# Editing a nanobody against a YfcL family protein

The target is a YfcL family protein from Oceanospirillum, or possibly one domain of it. The site is mostly helical and mixes nonpolar and aromatic side chains with acidic ones.

Target sequence: MDSFIERADKLSHILREMEKSAAEDELFALGYLIPQLTLVAEYVEPQPHFDQCFTDWLEQVFADDKLSINDQKQIMTLWQSAIEKAGQ

Starting binder, a nanobody of 119 residues: QVQLQESGGGLVQAGGSLRLSCAASGTVGNIIFSGWYRQAPGKQREWVAGIRLGGTTYYADFVKGRFTISRDNAKNTVFLQMNSLKPEDTAVYYCNRLFSGGGEPISPWGKGTQVTVSS

Folding the sequences together gives this model.
């Protein structure tokens, strides 16, 4: 089982690889996700199930960041893609 | 194109204070998130502090109580007030900022500003 920090590092690497080939309209969502992974890995007490912990974090902070519905959807779509790549 | 300029670094004695600034130039939208990071020689870049659009702030354990992140949205500037500096705080400090709206949404890493704390 990957540790909390190991999972965060793996997902961060995957998102950075996705950024290299990203369409211009994906850059905001990727730029949003990558720093949040660093923040959660260092700020949040380690728990089982990193992916759900991070998903819950995103949902919590979307309102504080006043993101549009479209931005929220795109962020979640790219996050789920990263999870899929990491879990395979 | 958005460009970031970190400033405010320098040489200070242990126990001293510095105020770092990160100004954005170019066409910018709303600032969603701003973060400060640092990298000491031979170490990986590490997160220091962050602030969200709604005002919530976050601090790494090693700086809690000594550093304060703040912003001036009218000037598209984020600050890091560093008090009670220690030699271990010596590093190049970088900001990273995320924008929404009609301009370039992603802030690349700036060039950084050197902070050196002597005993």
């Amino acid at each position: 089982m990957d540790s909390f920090i190991e999972r965060a590092d793996k997902l961060s690497h995957i998102l950075r690889e996705m950024e290299k080939s990203a369409a211009e309209d994906e850059l905001f969502a990727l730029g949003y996700l990558i720093p949040q992974l660093t923040l959660v890995a260092e700020y949040v007490e380690p728990q089982p199930h990193f992916d759900q912990c991070f998903t819950d974090w995103l949902e919590q902070v979307f309102a504080d960041d006043k993101l549009s519905i479209n931005d929220q959807k795109q962020i979640m779509t790219l996050w789920q893609s990263a999870i899929e790549k990491a879990g395979q | 194109q958005v460009q970031l300029q970190e400033s405010g670094g320098g040489l200070v004695q242990a126990g001293g204070s510095l105020r770092l600034s990160c100004a954005a130039s170019g066409t910018v939208g709303n600032i969603i998130f701003s973060g400060w990071y640092r990298q000491a020689p031979g170490k990986q870049r590490e997160w220091v502090a962050g602030i969200r659009l709604g005002g919530t702030t976050y601090y790494a354990d090693f700086v809690k109580g000594r550093f304060t992140i703040s912003r001036d949205n009218a000037k598209n500037t984020v600050f890091l007030q560093m008090n009670s500096l220690k030699p271990e705080d010596t590093a190049v400090y970088y900001c990273n900022r995320l924008f929404s709206g009609g301009g370039e949404p992603i802030s690349p890493w700036g060039k950084g500003t050197q902070v050196t704390v002597s005993s």

Numbering runs sequentially along each chain and follows no antibody scheme. Every structure and outcome here is a computed prediction, and none comes from an experiment.

At the start, the binder's three variable loops share the site. CDR3 covers target Leu27, Phe28, Gly31 and Tyr32. CDR1 also meets target Phe28 and Tyr32, along with Leu39, while CDR2 reaches from target Tyr43 and Trp57 to the acidic pair Asp64 and Asp65. Framework Trp47 rests against target Leu39, Glu42 and Tyr43. All edits are to the binder, and each design is made from and compared with the best design so far.

## Phe33Tyr

Phe33Tyr, in CDR1, is predicted to improve binding. Both rings lie against target Leu39, so tyrosine preserves the nonpolar contact while adding a hydroxyl. The contacts do not explain the gain. Tyr33 is carried forward.

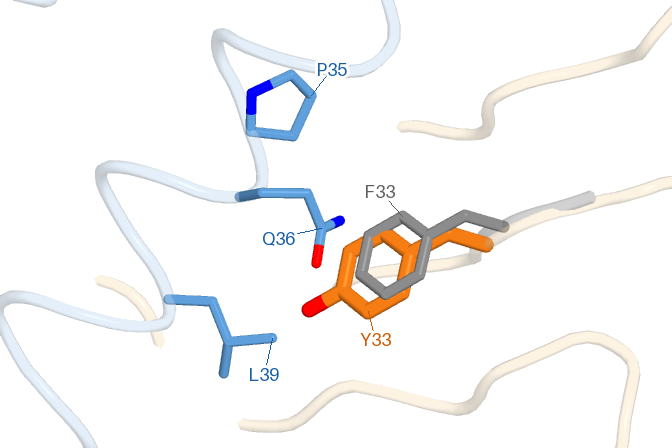
Phe33Tyr, with the old side chain in gray, the new one in orange, and target Pro35, Gln36 and Leu39 in blue. Only one of the repeated predictions is pictured each time, with dashes for its possible hydrogen bonds; only those that persist from model to model count as bonds in the text.

## Leu98Phe

With Leu98Phe in CDR3, predicted affinity falls sharply. Leucine fits against target Phe28, Gly31 and Tyr32, where glycine's lack of a side chain leaves room between larger neighbors. The variant cannot be placed reliably on the target, perhaps because a rigid ring is too bulky for that space. Leu98 stays.

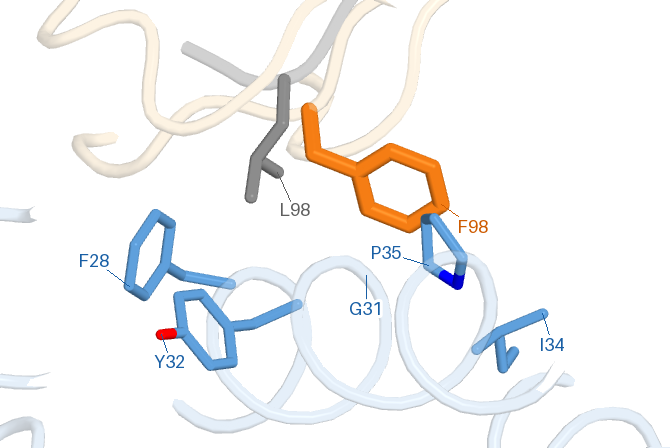
Leu98Phe, overlaid on the earlier pose, near target Phe28, Gly31 and Tyr32.

## Tyr33Phe and Arg52Lys

Pairing the reversal Tyr33Phe with Arg52Lys in CDR2 is predicted to weaken binding greatly. Binder Arg52 hydrogen-bonds to target Tyr32 and Gln36, lies against Val61 and forms a salt bridge with Asp65. The edited binder has no dependable placement. Disturbing that network is a plausible cause, although the ring beside target Leu39 changes too. Neither edit is kept.

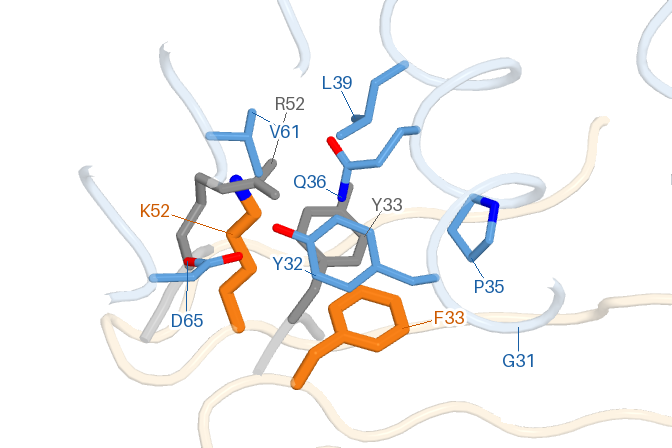
Tyr33Phe and Arg52Lys with target Tyr32, Gln36, Leu39 and Asp65.

## Arg52His

Arg52His comes out far behind in the prediction, and no clear binding arrangement emerges. Histidine is shorter than arginine and mostly uncharged at neutral pH, so it probably cannot pair with target Asp65 while reaching Tyr32 and Gln36.

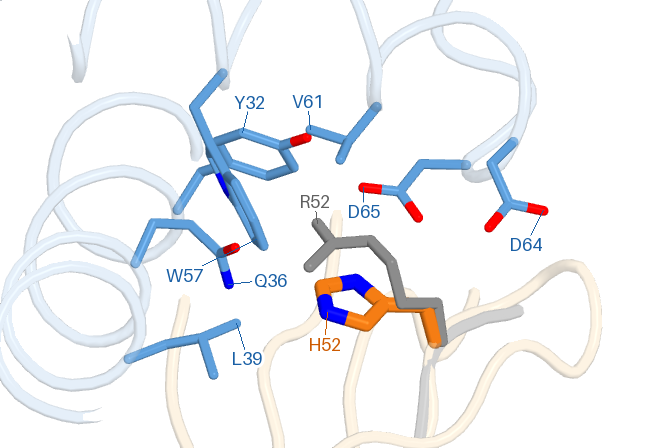
Arg52His, overlaid on the earlier pose, near target Tyr32, Gln36 and Asp65.

## Gly54Ala and Phe99Val

Predicted affinity is much lower with Gly54Ala in CDR2 and Phe99Val in CDR3. Binder Gly54 makes a backbone-to-backbone hydrogen bond with target Asp64, whereas binder Phe99 only grazes target Phe28. The variant's position is uncertain. Glycine allows backbone shapes that alanine resists, which may matter here, but the two effects cannot be separated.

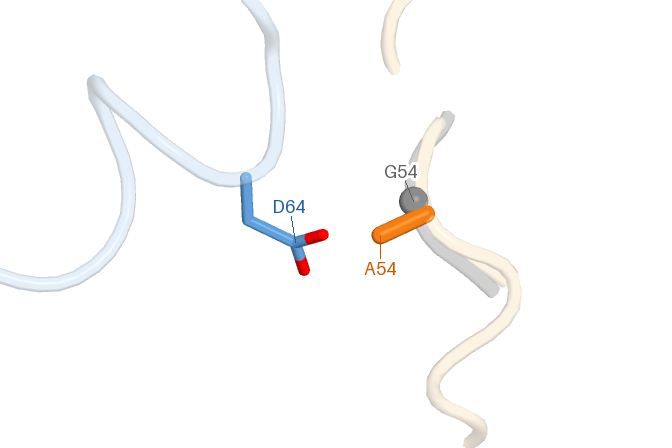
Gly54Ala, overlaid on the earlier pose, beside target Asp64.

## Arg52Asn

Arg52Asn is predicted to impair binding severely. The binder sits differently, with asparagine just brushing target Gln52 and Asp56 in place of arginine's bonds to target Tyr32, Gln36 and Asp65. A short, neutral amide can form hydrogen bonds, but that alone appears insufficient.

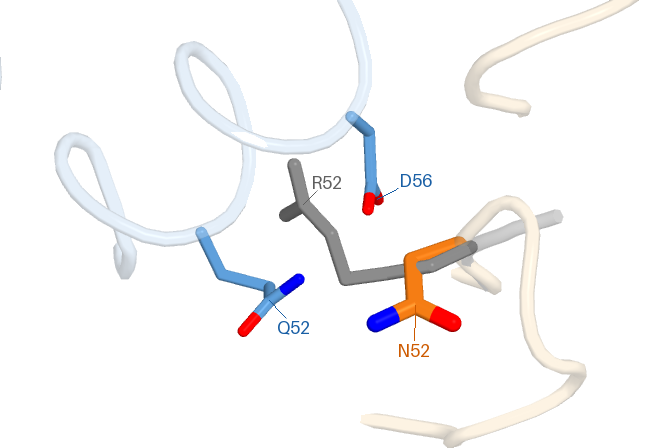
Arg52Asn near target Gln52 and Asp56, with the old binder overlaid on the new pose.

## Ile32Ser and Tyr58Gln

Ile32Ser in CDR1 and Tyr58Gln in CDR2 together make predicted affinity fall steeply. Binder Ile32 contacts target Phe28, Tyr32 and Asp65, and binder Tyr58 nestles against target Leu39, Tyr43 and Trp57. With smaller, polar replacements, no convincing complex is modelled. Lost nonpolar surface at either position could be responsible.

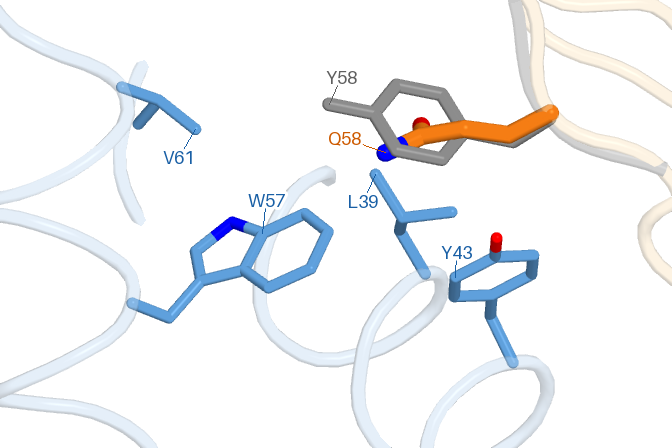
Tyr58Gln, overlaid on the earlier pose, near target Leu39, Tyr43 and Trp57.

## Arg52Lys

On its own, Arg52Lys is predicted to weaken binding greatly, leaving the binder without a reliable placement even with Tyr33 present. Lysine keeps the positive charge but lacks arginine's flat guanidinium group, which donates hydrogen bonds in several directions. Engaging target Tyr32, Gln36 and Asp65 together therefore seems to take more than charge.

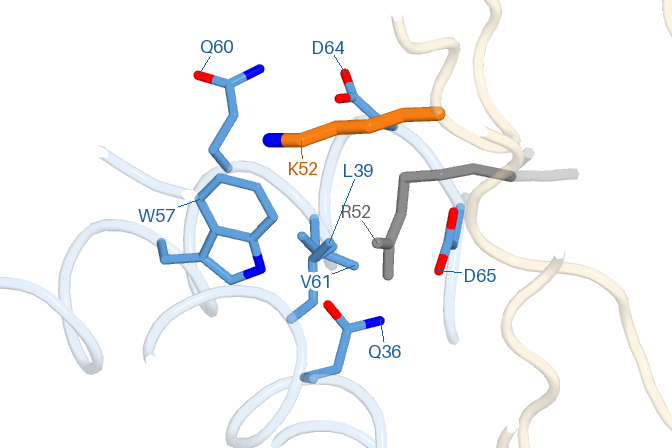
Arg52Lys with target Gln36, Val61, Asp64 and Asp65.

## Arg52Ser and Gly103Met

The design carrying Arg52Ser and Gly103Met comes out far behind in the prediction, with its docking unresolved. Binder Gly103, in CDR3, has no consistent target contact, while serine removes the salt bridge to target Asp65. That makes Arg52Ser the likelier cause, though methionine could also alter its loop.

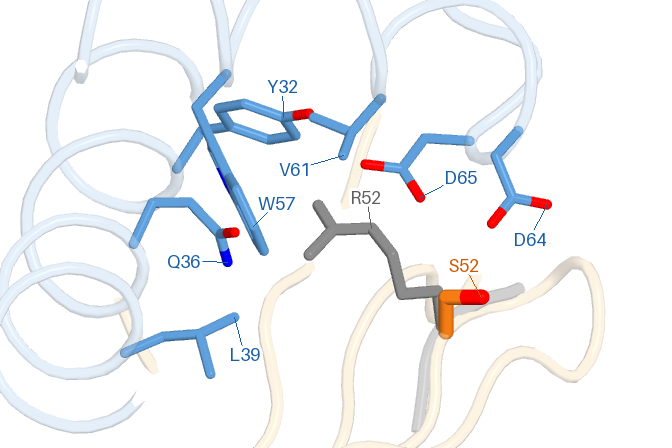
Arg52Ser, overlaid on the earlier pose, near target Tyr32, Gln36 and Asp65.

## Arg52Lys and Leu53Phe

Predicted affinity is far lower with the adjacent CDR2 edits Arg52Lys and Leu53Phe. Binder Leu53 lies along target Asp65 and Lys66, but the variant's contacts cannot be trusted. The lysine edit already causes a large predicted loss alone, so we learn only that phenylalanine does not rescue it.

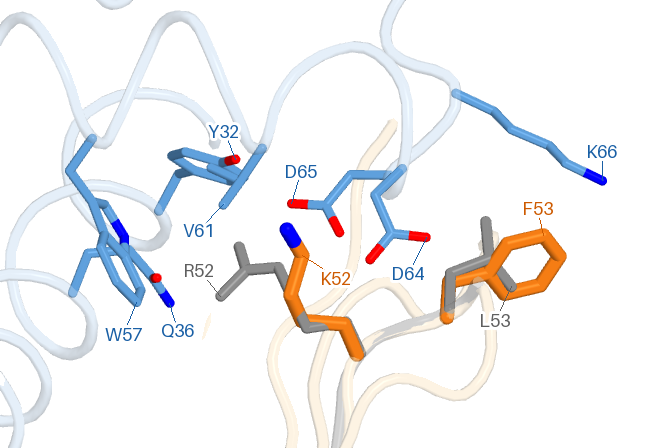
Arg52Lys and Leu53Phe, overlaid on the earlier pose, near target Tyr32, Asp65 and Lys66.

## Arg52Ser

Arg52Ser alone is predicted to impair binding heavily and gives no well-defined complex, so the earlier loss does not require Gly103Met. Serine's hydroxyl is probably too close to the backbone to reach target Tyr32 and Gln36, and it offers no charge to Asp65.

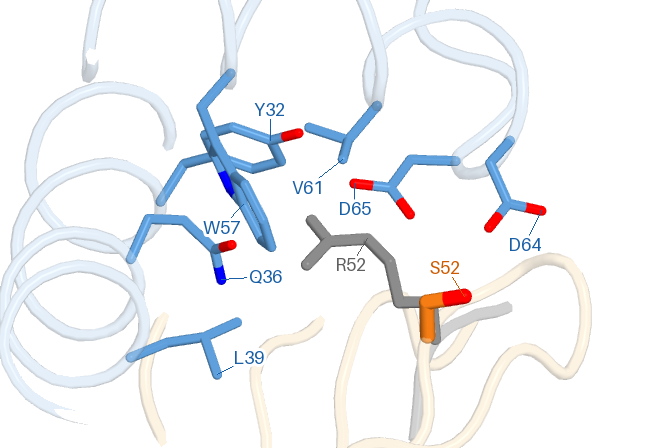
Arg52Ser, overlaid on the earlier pose, with target Tyr32, Gln36, Val61 and Asp65.

## Tyr59Glu and Ile106Leu

With Tyr59Glu in CDR2 and Ile106Leu in CDR3, predicted affinity rises. Binder position 59 only skims target Tyr43 before and after, and both side chains at binder position 106 rest on target Gly31 and Pro35. Leucine's different branching may suit that surface, but the unchanged contacts neither explain the gain nor assign it. Both edits join Tyr33 in the best design so far.

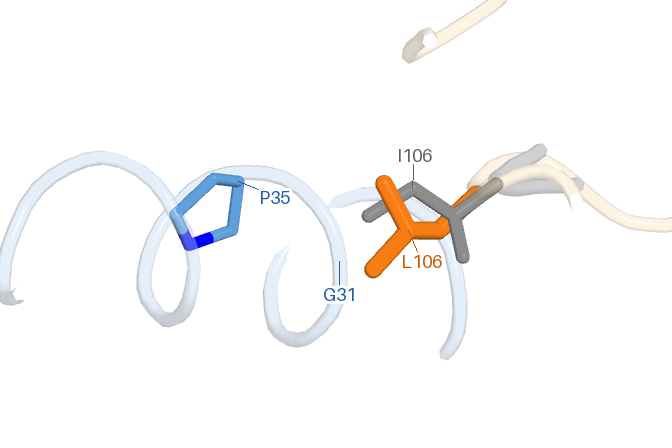
Ile106Leu beside target Gly31 and Pro35.

## Leu98Pro

Leu98Pro is predicted to weaken binding substantially. Proline touches target Pro35 instead of Phe28, Gly31 and Tyr32, and over in CDR2, binder Leu53 loses its contact with target Asp65. Proline's short ring constrains the backbone and probably cannot fill leucine's place, with effects that reach another loop.

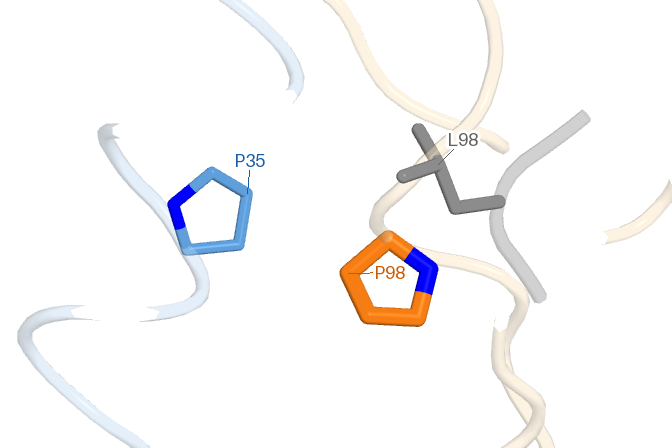
Leu98Pro near target Pro35, with the old binder overlaid on the new pose.

## Thr56His and Leu98Trp

Combining Thr56His in CDR2 with Leu98Trp leaves predicted affinity much lower and the binder's placement in doubt. The edits replace a hydrogen-bond partner of target Asp64 and the leucine over target Gly31. Crowding by tryptophan would agree with the Leu98Phe result, although histidine may contribute.

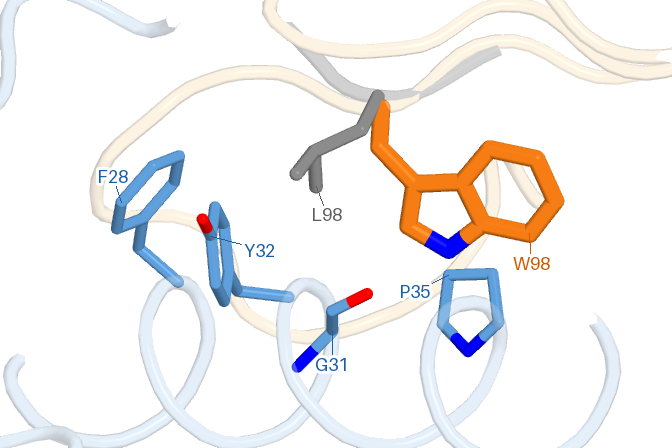
Leu98Trp, overlaid on the earlier pose, near target Phe28, Gly31 and Tyr32.

## Arg52Phe

With Arg52Phe, predicted affinity falls a long way. The binder adopts another pose, setting the ring against target His49, Gln52, Cys53 and Asp56. Phenylalanine can supply neither arginine's hydrogen bonds nor its salt bridge, and the new contacts apparently do not compensate.

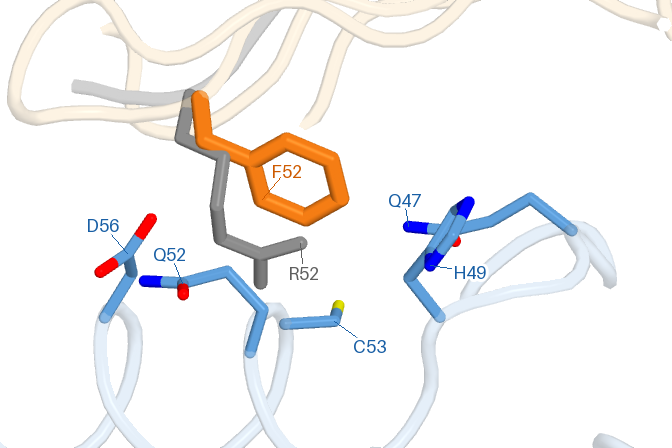
Arg52Phe near target His49, Gln52, Cys53 and Asp56, with the old binder overlaid on the new pose.

## Leu53Gln and Ser100Asp

Leu53Gln in CDR2 and Ser100Asp in CDR3 are together predicted to strengthen binding. Glutamine keeps leucine's contact with target Asp65 but loses the one with Lys66. Aspartate rests against target Phe28, which serine scarcely reaches. A polar side chain may suit the charged patch, or the fuller contact may help, but neither edit is tested alone. Both are carried forward.

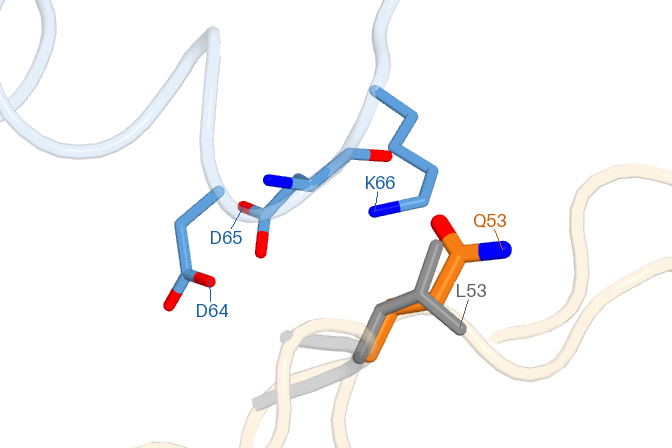
Leu53Gln beside target Asp64, Asp65 and Lys66.

## Tyr58Val and Asp100Asn

Tyr58Val with Asp100Asn comes out far behind in the prediction, and its interface is unresolved. Valine is probably too small to span target Leu39, Tyr43 and Trp57 as tyrosine does. Asparagine keeps roughly aspartate's shape at the position facing target Phe28, but the lost charge could matter too.

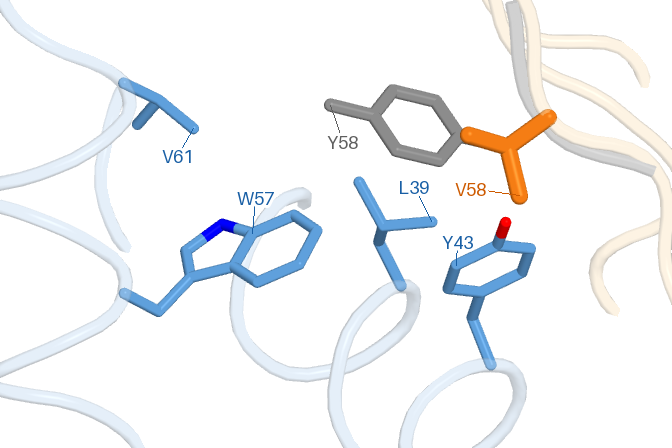
Tyr58Val, overlaid on the earlier pose, near target Leu39, Tyr43 and Trp57.

## Arg52Lys and Tyr58Trp

Arg52Lys plus Tyr58Trp is predicted to impair binding severely, with no trustworthy docking. Tryptophan enlarges the ring that meets target Leu39, Tyr43 and Trp57. Its own effect remains unknown, because the lysine edit is enough for a large predicted loss in an earlier design.

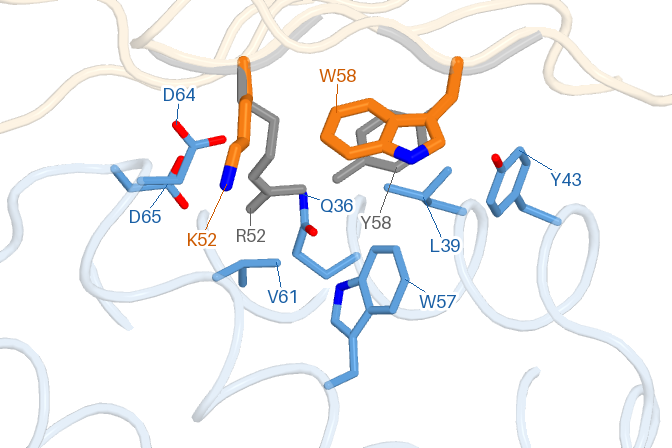
Arg52Lys and Tyr58Trp, overlaid on the earlier pose, near target Gln36, Tyr43, Trp57 and Asp65.

## The final design

The best design overall carries Phe33Tyr, Leu53Gln, Tyr59Glu, Ser100Asp and Ile106Leu. Its predicted affinity is much higher than that of the starting nanobody, and its interface is modelled with confidence.

Final sequence: QVQLQESGGGLVQAGGSLRLSCAASGTVGNIIYSGWYRQAPGKQREWVAGIRQGGTTYEADFVKGRFTISRDNAKNTVFLQMNSLKPEDTAVYYCNRLFDGGGEPLSPWGKGTQVTVSS

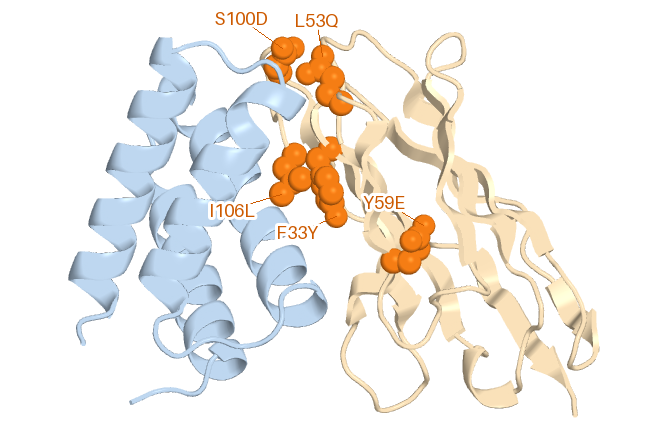
The final complex, with the target in pale blue, the binder in pale orange and the side chains that differ from the start as orange spheres.

## What this target wants from a binder

The predictions most clearly favor arginine at binder position 52, linking target Tyr32, Gln36 and Asp65. Lysine, histidine, asparagine, serine and phenylalanine each fare far worse, suggesting that reach, charge and hydrogen-bond geometry are needed together. At binder position 98 they favor leucine, a medium-sized nonpolar side chain, against target Phe28, Gly31 and Tyr32.

Around these, the favored binder sets aromatic Tyr33, Trp47 and Tyr58 against target Leu39, and Ile32 and Pro105 against target Phe28. Its Gly54 and Thr56 hydrogen-bond to target Asp64. The evidence is weaker for binder positions 32, 54, 56 and 58, which change only in paired edits, and positions 47 and 105 are untested.

Predicted gains come from edits that preserve this core: tyrosine at binder position 33, Glu59 with Leu106, and Gln53 with Asp100. The predictions argue against replacing binder Arg52, against an aromatic ring or proline at position 98 and, more tentatively, against shrinking Tyr58.